# Side-chain replacements in a minibinder against a transcriptional repressor

The target is a transcriptional repressor: MQDVGDRLRAQGRRMTPQRQRVLDAVSRAGHVTPEQVVELVAADGGARLAASTVYRALEALESLGVVTHTHLDHKAPSYHLADHATHIHLVCRVCGRVDECPRELAETFVGNVLGARGFVADMTHMAVHGECAQCSR

The starting minibinder is: SGFIIARDMPPRALAAFIEHHRRALARMRANIDGSEEPLKLALWQINGVYDDDVEDKDGENAGLRRELKALIRRYDRFYERVLARKRARQ

Structure prediction before any mutation:
Amino acid sequence: MQDVGDRLRAQGRRMTPQRQRVLDAVSRAGHVTPEQVVELVAADGGARLAASTVYRALEALESLGVVTHTHLDHKAPSYHLADHATHIHLVCRVCGRVDECPRELAETFVGNVLGARGFVADMTHMAVHGECAQCSR
Amino acid sequence: SGFIIARDMPPRALAAFIEHHRRALARMRANIDGSEEPLKLALWQINGVYDDDVEDKDGENAGLRRELKALIRRYDRFYERVLARKRARQ
Repeated sequence: MQDVGDRLRAQGRRMTPQRQRVLDAVSRAGHVTPEQVVELVAADGGARLAASTVYRALEALESLGVVTHTHLDHKAPSYHLADHATHIHLVCRVCGRVDECPRELAETFVGNVLGARGFVADMTHMAVHGECAQCSR
Repeated sequence: SGFIIARDMPPRALAAFIEHHRRALARMRANIDGSEEPLKLALWQINGVYDDDVEDKDGENAGLRRELKALIRRYDRFYERVLARKRARQ
């Protein structure tokens, strides 16, 4: 069975120029909030995009399986390329920097949660909050 | 990606969603300096529910989708006010 990304592409969505500019911003930044995308595309030489245009472009790109999001708090999500879904996110609560680490580092945790609670953790939507090396020194 | 889009919502639920966000915008306008984080969440929610790629001209929710689109335009104008105020304080 083809994966979820192929099913989402069956929705008939298309890559528009505005969506391409948004995708380019996500690709360059690695991790980016919609507000950061608004600023990045405002600086890319093209016409400024309305905030809602950026939010909807990110939703469409996620439906196409090109990007995905992680909730960093109870705030709006951070977006990254879908191929980065093999990583978990480390969020510094002091400076706001988001770093990535390999999903494999969380395998023991996922196994323990499965064993203790029968809960299957979804690593693609997981973030670990703490302090980065720069902020903890 | 986890949103039930406006076309597919029960009409009463969509109407309540719109009214909720209409009231939220009024509260944010009354306290612009405290509105940045609530504004980001609202923008994510309303634009997740409103899907530009979906045509629903004659659907049960067509009128409510038009209301949601108009509300989204008000949110975009407010977002620009928030940005302008931040620049003026810097």

All structures and binding outcomes here are predicted by a model, and none is measured.

## W44G + R87Q

W44G + R87Q is computed to be strongly unfavorable relative to the start, and the variant cannot be placed reliably. In binder helix 2, Trp44 lies against target Tyr55, His71 and Pro77 and hydrogen-bonds to target Tyr79. Glycine offers no side chain and tends to destabilize helices, which probably outweighs any relief of repulsion between binder Arg87 and target Arg48.

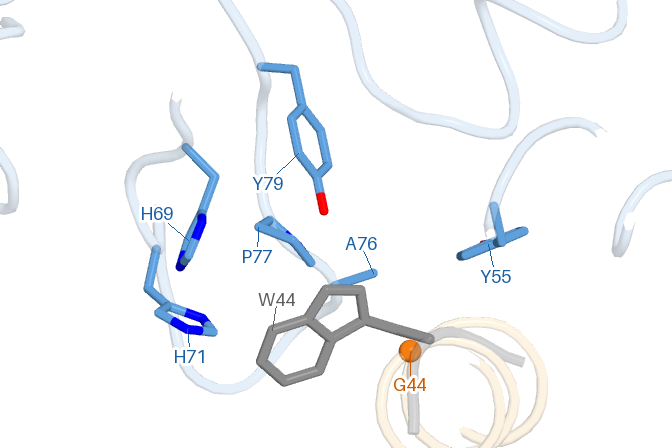
W44G overlaid on the earlier pose, with the old side chain gray, the new residue orange and target residues, including Tyr55, His71 and Pro77, blue. Each close-up shows one of several predicted models, with close polar atoms joined by dashes; the discussion ignores those that don't recur across predictions.

## N47E + E80R

This pair is also computed to be highly unfavorable, leaving no dependable binding mode. Binder Asn47, in helix 2, hydrogen-bonds to target Ser52 and Arg56, while Glu80, in binder helix 3, forms a salt bridge with target Arg48. Glutamate may be too long for position 47, and arginine at 80 would face a like charge.

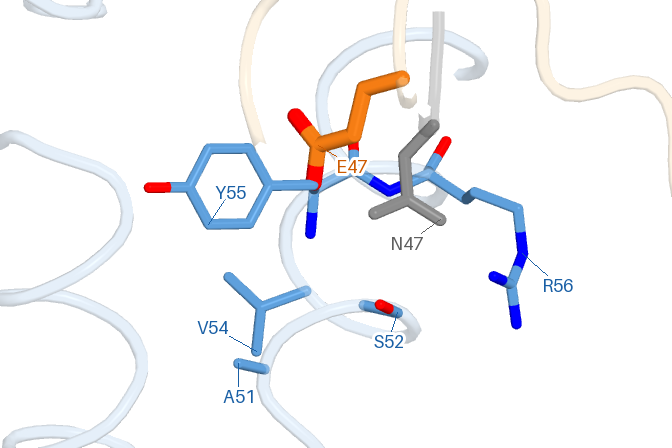
N47E on the earlier pose, beside target Ser52, Tyr55 and Arg56.

## L43M + W44F

Computed to be favorable, L43M + W44F becomes the best design so far. In binder helix 2, Leu43 touches only target Tyr55, whereas the longer, flexible Met43 also reaches target Ala51 and Ser52. Binder Phe44 keeps Tyr55 but gives up tryptophan's other contacts, and binder Asn47 loses its hydrogen bond to target Ser52. Methionine's broader packing may compensate, although neither replacement is tested alone.

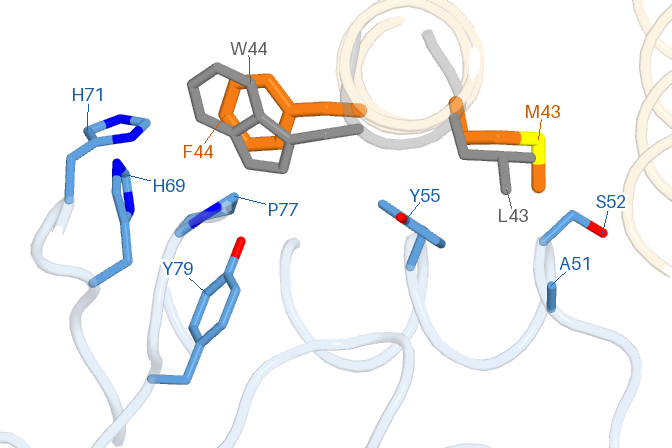
L43M and W44F with target Ala51, Ser52, Tyr55 and Tyr79.

## S1E + N47I

Against the new best design so far, S1E + N47I is computed to be very unfavorable. No reliable complex emerges. Isoleucine cannot reproduce the hydrogen bond from binder Asn47 to target Arg56. At the binder's N-terminus, Ser1 only grazes target Glu59, but a glutamate there could be repelled.

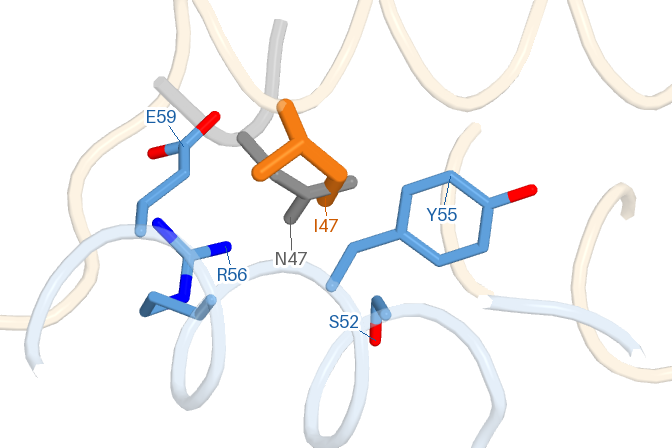
N47I among target Ser52, Tyr55, Arg56 and Glu59.

## E37Q + Y50F

The computed effect of E37Q + Y50F is sharply unfavorable, and the binder's placement becomes uncertain. Glu37 in binder helix 2 rests against target Lys75, and the binder's loop residue Tyr50 against target Arg56. The replacements remove a charge and a hydroxyl while largely preserving shape, so these contacts do not readily explain such a large loss.

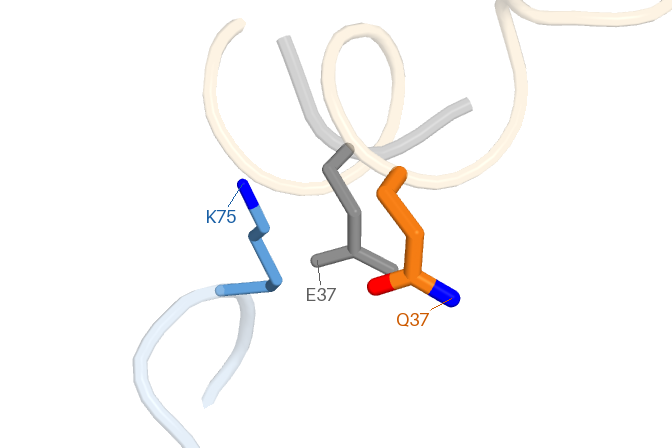
E37Q next to target Lys75.

## N47Q + L83Q

N47Q + L83Q is computed to be strongly unfavorable, with no trustworthy pose. Glutamine keeps the amide of binder Asn47 but extends it by a carbon, possibly spoiling its fit against target Ser52, Tyr55 and Arg56. Leu83 in binder helix 3 only skims target Glu39 and Arg48, though making it polar could disturb the binder's own packing.

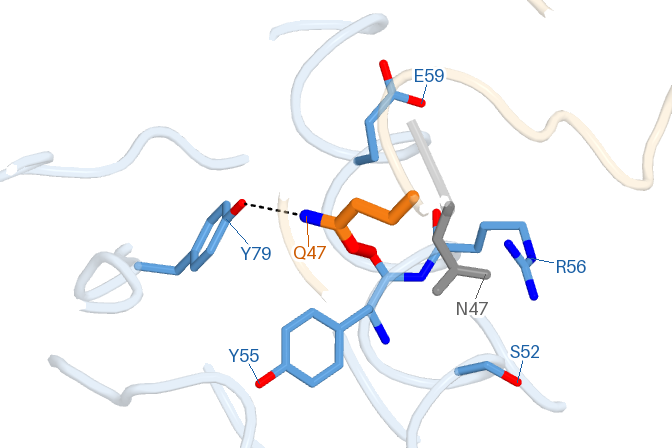
N47Q near target Ser52, Tyr55 and Arg56.

## M43Q + D53H

Together these replacements are computed to be highly unfavorable, and the interface is left unresolved. The binder's loop residue Asp53 forms salt bridges with target Arg13 and Arg19, which a mostly neutral histidine is unlikely to sustain. Glutamine also puts a polar group where binder Met43 covers target Ala51, Ser52 and Tyr55.

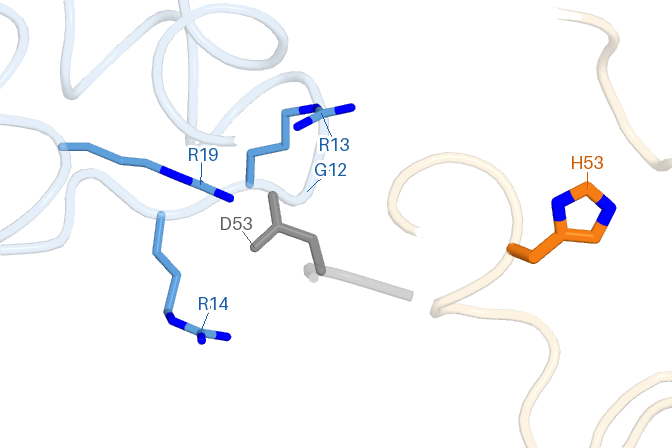
D53H superimposed on the earlier pose, with target Arg13, Arg14 and Arg19.

## E37Q + D76A

A very unfavorable result is computed for E37Q + D76A, without a convincing complex. Asp76 in binder helix 3 hydrogen-bonds to both the backbone and side chain of target Ser52, and alanine's methyl can do neither. That plausibly matters more than neutralizing binder Glu37 beside target Lys75.

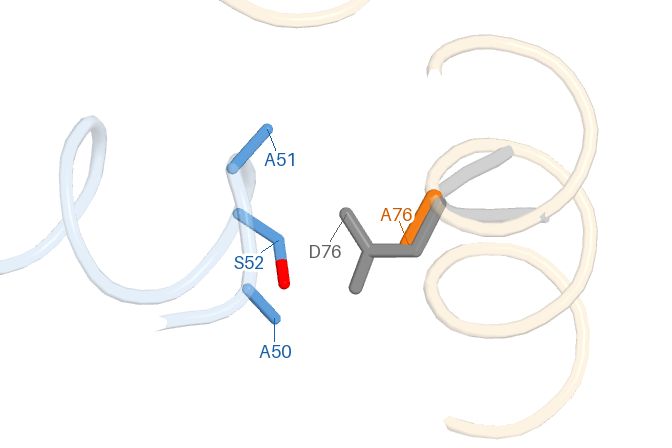
D76A on the earlier pose, facing target Ala50, Ala51 and Ser52.

## M43F + D52Q

M43F + D52Q is computed to be severely unfavorable, and its contacts cannot be assigned. A rigid ring may fit poorly where binder Met43 adapts to target Ala51, Ser52 and Tyr55. In the binder's loop, glutamine removes the charge that pairs Asp52 with target Arg56.

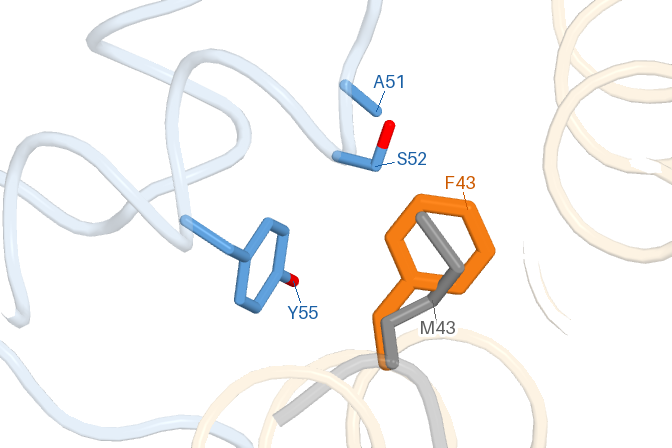
M43F beside target Ala51, Ser52 and Tyr55.

## F44I + D52Y + Y79L

This triple replacement is computed to be strongly unfavorable and yields no credible placement. It takes away the binder's Phe44 ring on target Tyr55, its Asp52 salt bridge to target Arg56, and its helix 3 Tyr79 ring on target Ala51. Any of these losses could be responsible.

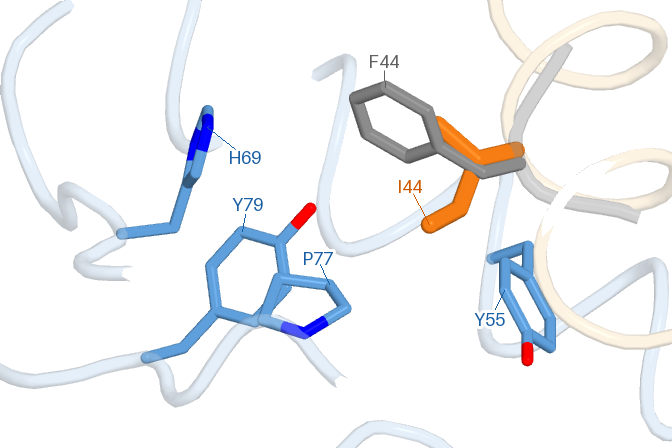
F44I overlaid on the earlier pose, near target Tyr55, His69, Pro77 and Tyr79.

## N47H + D76S

For N47H + D76S, the computed outcome is highly unfavorable, with the binding mode undetermined. Both new side chains can form hydrogen bonds, so geometry may be the problem. Histidine is bulkier than binder Asn47 beside target Arg56, and serine lacks the reach and charge of binder Asp76 at target Ser52.

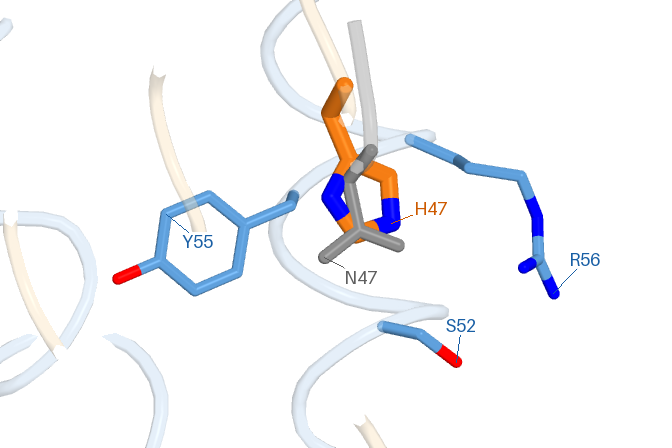
N47H with target Ser52, Tyr55 and Arg56.

## E37V + N47T + D53W

This variant is computed to be very unfavorable and has no well-defined pose. Tryptophan cannot supply the salt bridges from binder Asp53 to target Arg13 and Arg19. Valine and threonine, replacing the binder's contacts with target Lys75 and Arg56, are also beta-branched and may weaken helix 2.

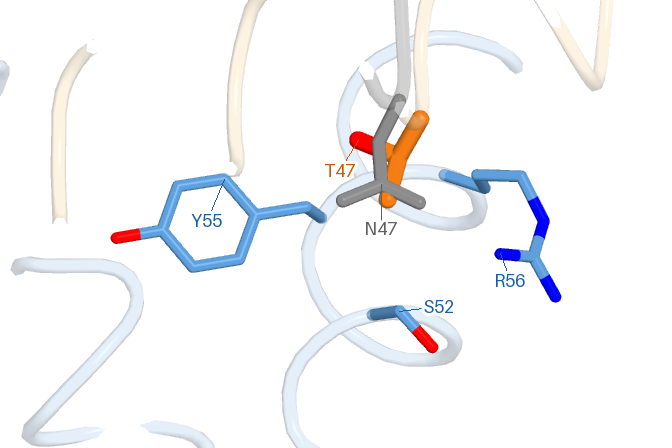
N47T set on the earlier pose, among target Ser52, Tyr55 and Arg56.

## E37Q + G48A

E37Q + G48A is computed to be favorable, and both replacements join L43M + W44F in the best design so far. In binder helix 2, Gly48 hardly reaches target Glu59, whereas Ala48 settles against it and may also steady the helix. Binder Gln37 retains only a glancing contact with target Lys75.

Alanine is the likelier contributor, though it is not isolated. Tolerance of E37Q here suggests that Y50F and D76A drive the losses in their earlier pairings with it.

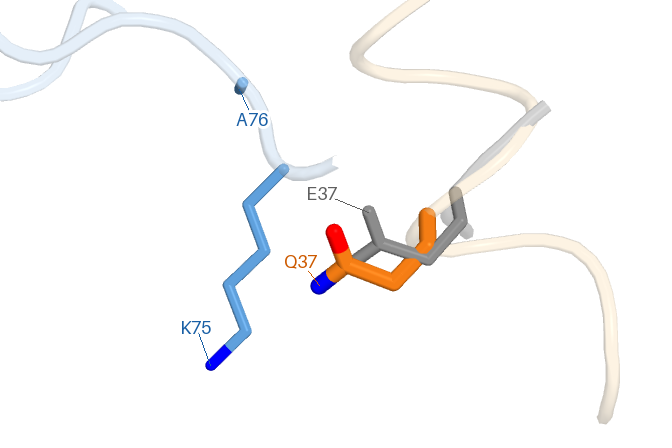
E37Q alongside target Lys75 and Ala76.

## K40T + N47T

Adding K40T + N47T is computed to be strongly unfavorable. Binder Thr47 still lies against target Ser52, Tyr55 and Arg56 but lacks asparagine's hydrogen bond to Arg56, suggesting that packing alone is insufficient. In the same helix, shortening Lys40 keeps target Ala76 in reach but loses target Glu35. Despite some new packing elsewhere, binder Asp53 loses its salt bridge to target Arg13, and binder Glu36 approaches the like-charged Glu35.

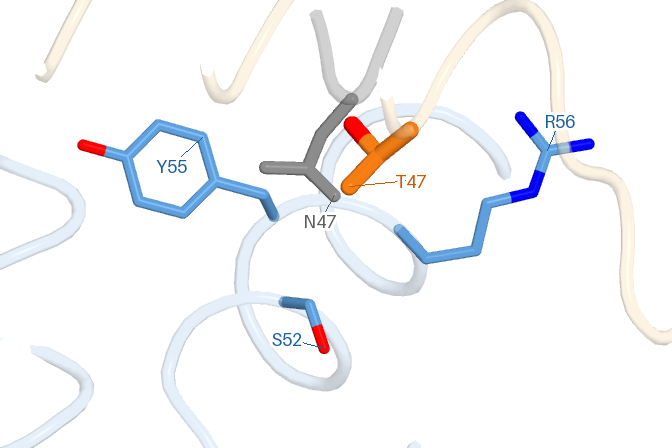
N47T against target Ser52, Tyr55 and Arg56.

## Q37E + F44W + L83M

A favorable outcome is computed for Q37E + F44W + L83M, making it the best design so far. Binder Phe44 by now contacts target Tyr55, His69, His71 and Pro77. Tryptophan keeps these contacts, and its ring NH allows a hydrogen bond to target Tyr79. Binder position 37 still only brushes target Lys75, while position 83 shifts its light contact from target Glu39 and Arg48 to Glu35. The hydrogen bond is a plausible cause, but the three effects cannot be separated.

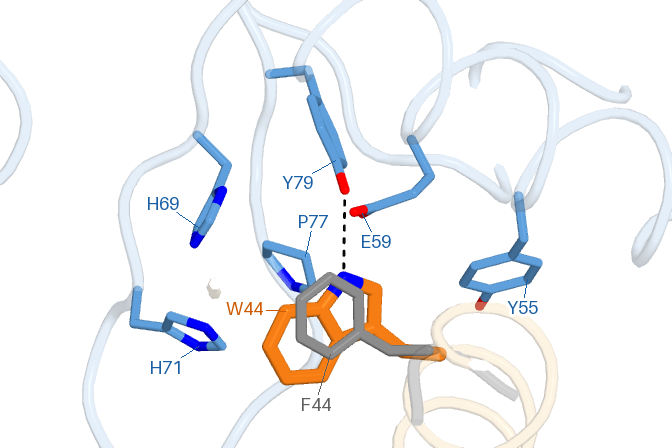
F44W among target Tyr55, His69, His71, Pro77 and Tyr79.

## D53L + Y79M

D53L + Y79M is computed to be sharply unfavorable. Binder Met79 preserves tyrosine's contacts with target Glu35 and Ala51, but binder Leu53 loses the salt bridges to target Arg13 and Arg19 and finds no stable partner. Nearby, binder Asp51 loses its bridge to Arg13, and binder Tyr50 and Asp52 stop packing against target Arg56. Disruption of this loop probably outweighs the new packing by binder Asp51 and Met83.

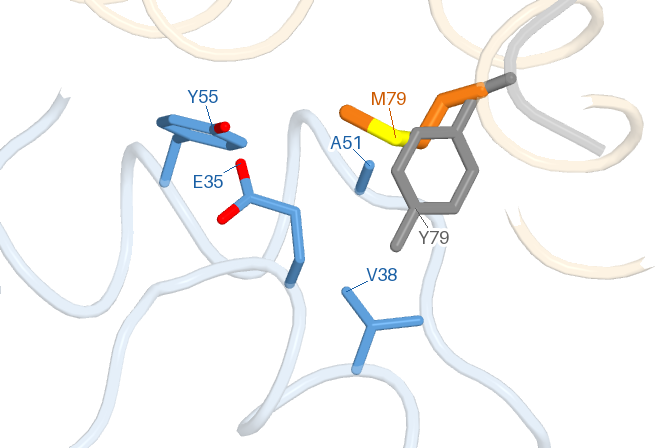
Y79M with target Glu35, Val38, Ala51 and Tyr55.

## M43V + Y50W + D52Q

The computed result for M43V + Y50W + D52Q is highly unfavorable, with no reliable arrangement of the two proteins. Valine may be too short to span target Ala51, Ser52 and Tyr55 as binder Met43 does. Beside target Arg56, the binder also gains a bulkier ring at 50 and loses the salt-bridging charge at 52.

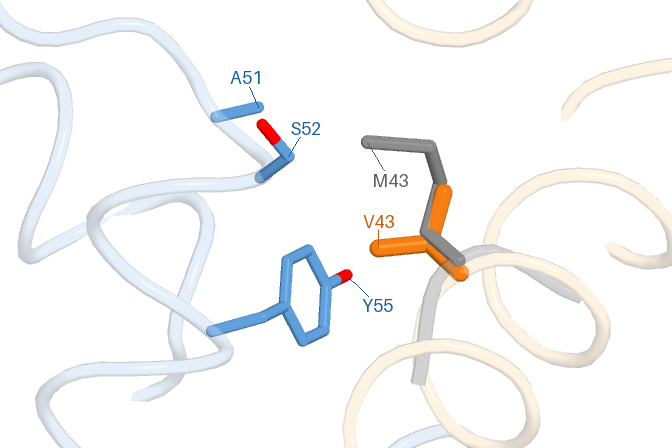
M43V on the earlier pose, near target Ala51, Ser52 and Tyr55.

## The overall best design: L43M + G48A + L83M

The best design comes from the Q37E + F44W + L83M variant and is computed to be far more favorable than the start. With positions 37 and 44 restored, its net replacements are L43M + G48A + L83M.

Its sequence is: SGFIIARDMPPRALAAFIEHHRRALARMRANIDGSEEPLKLAMWQINAVYDDDVEDKDGENAGLRRELKALIRRYDRFYERVMARKRARQ

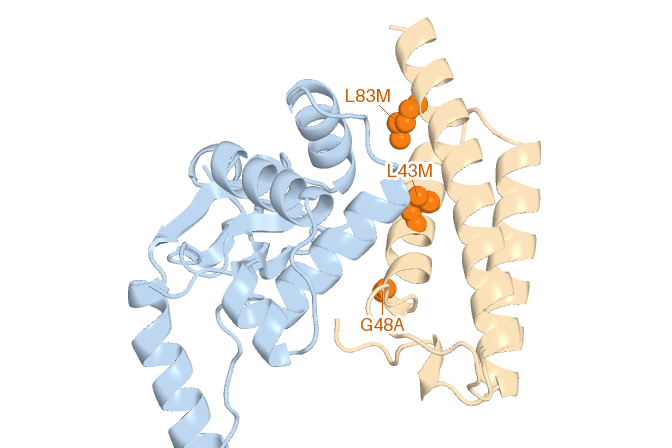
The whole final complex, with the target pale blue, the binder pale orange and side chains that differ from the start as orange spheres.

## What this target wants from a binder

Because replacements come in groups, preferences at single positions are inferences. On binder helix 2, the predictions favor a flexible, nonpolar methionine at 43 over target Ala51, Ser52 and Tyr55. They favor an aromatic ring at 44, preferably tryptophan for its hydrogen bond to target Tyr79, and asparagine at 47 for its bond to target Arg56. A long lysine at 40 and a helix-friendly alanine at 48 accompany these.

In the binder's loop, the predictions favor Tyr50 and the acidic Asp51, Asp52 and Asp53, which together meet target Arg13, Arg19 and Arg56. On helix 3, they favor keeping Asp76 at target Ser52, Tyr79 against target Glu35 and Ala51, and Glu80 opposite target Arg48. Binder positions 37 and 83 are peripheral and accept some conservative changes.

The changes to avoid, each appearing only in variants with much poorer predicted binding, are replacing Asn47 or Tyr50, removing the ring at 44, putting a polar, aromatic or short side chain at 43, and removing the negative charge at 52, 53, 76 or 80.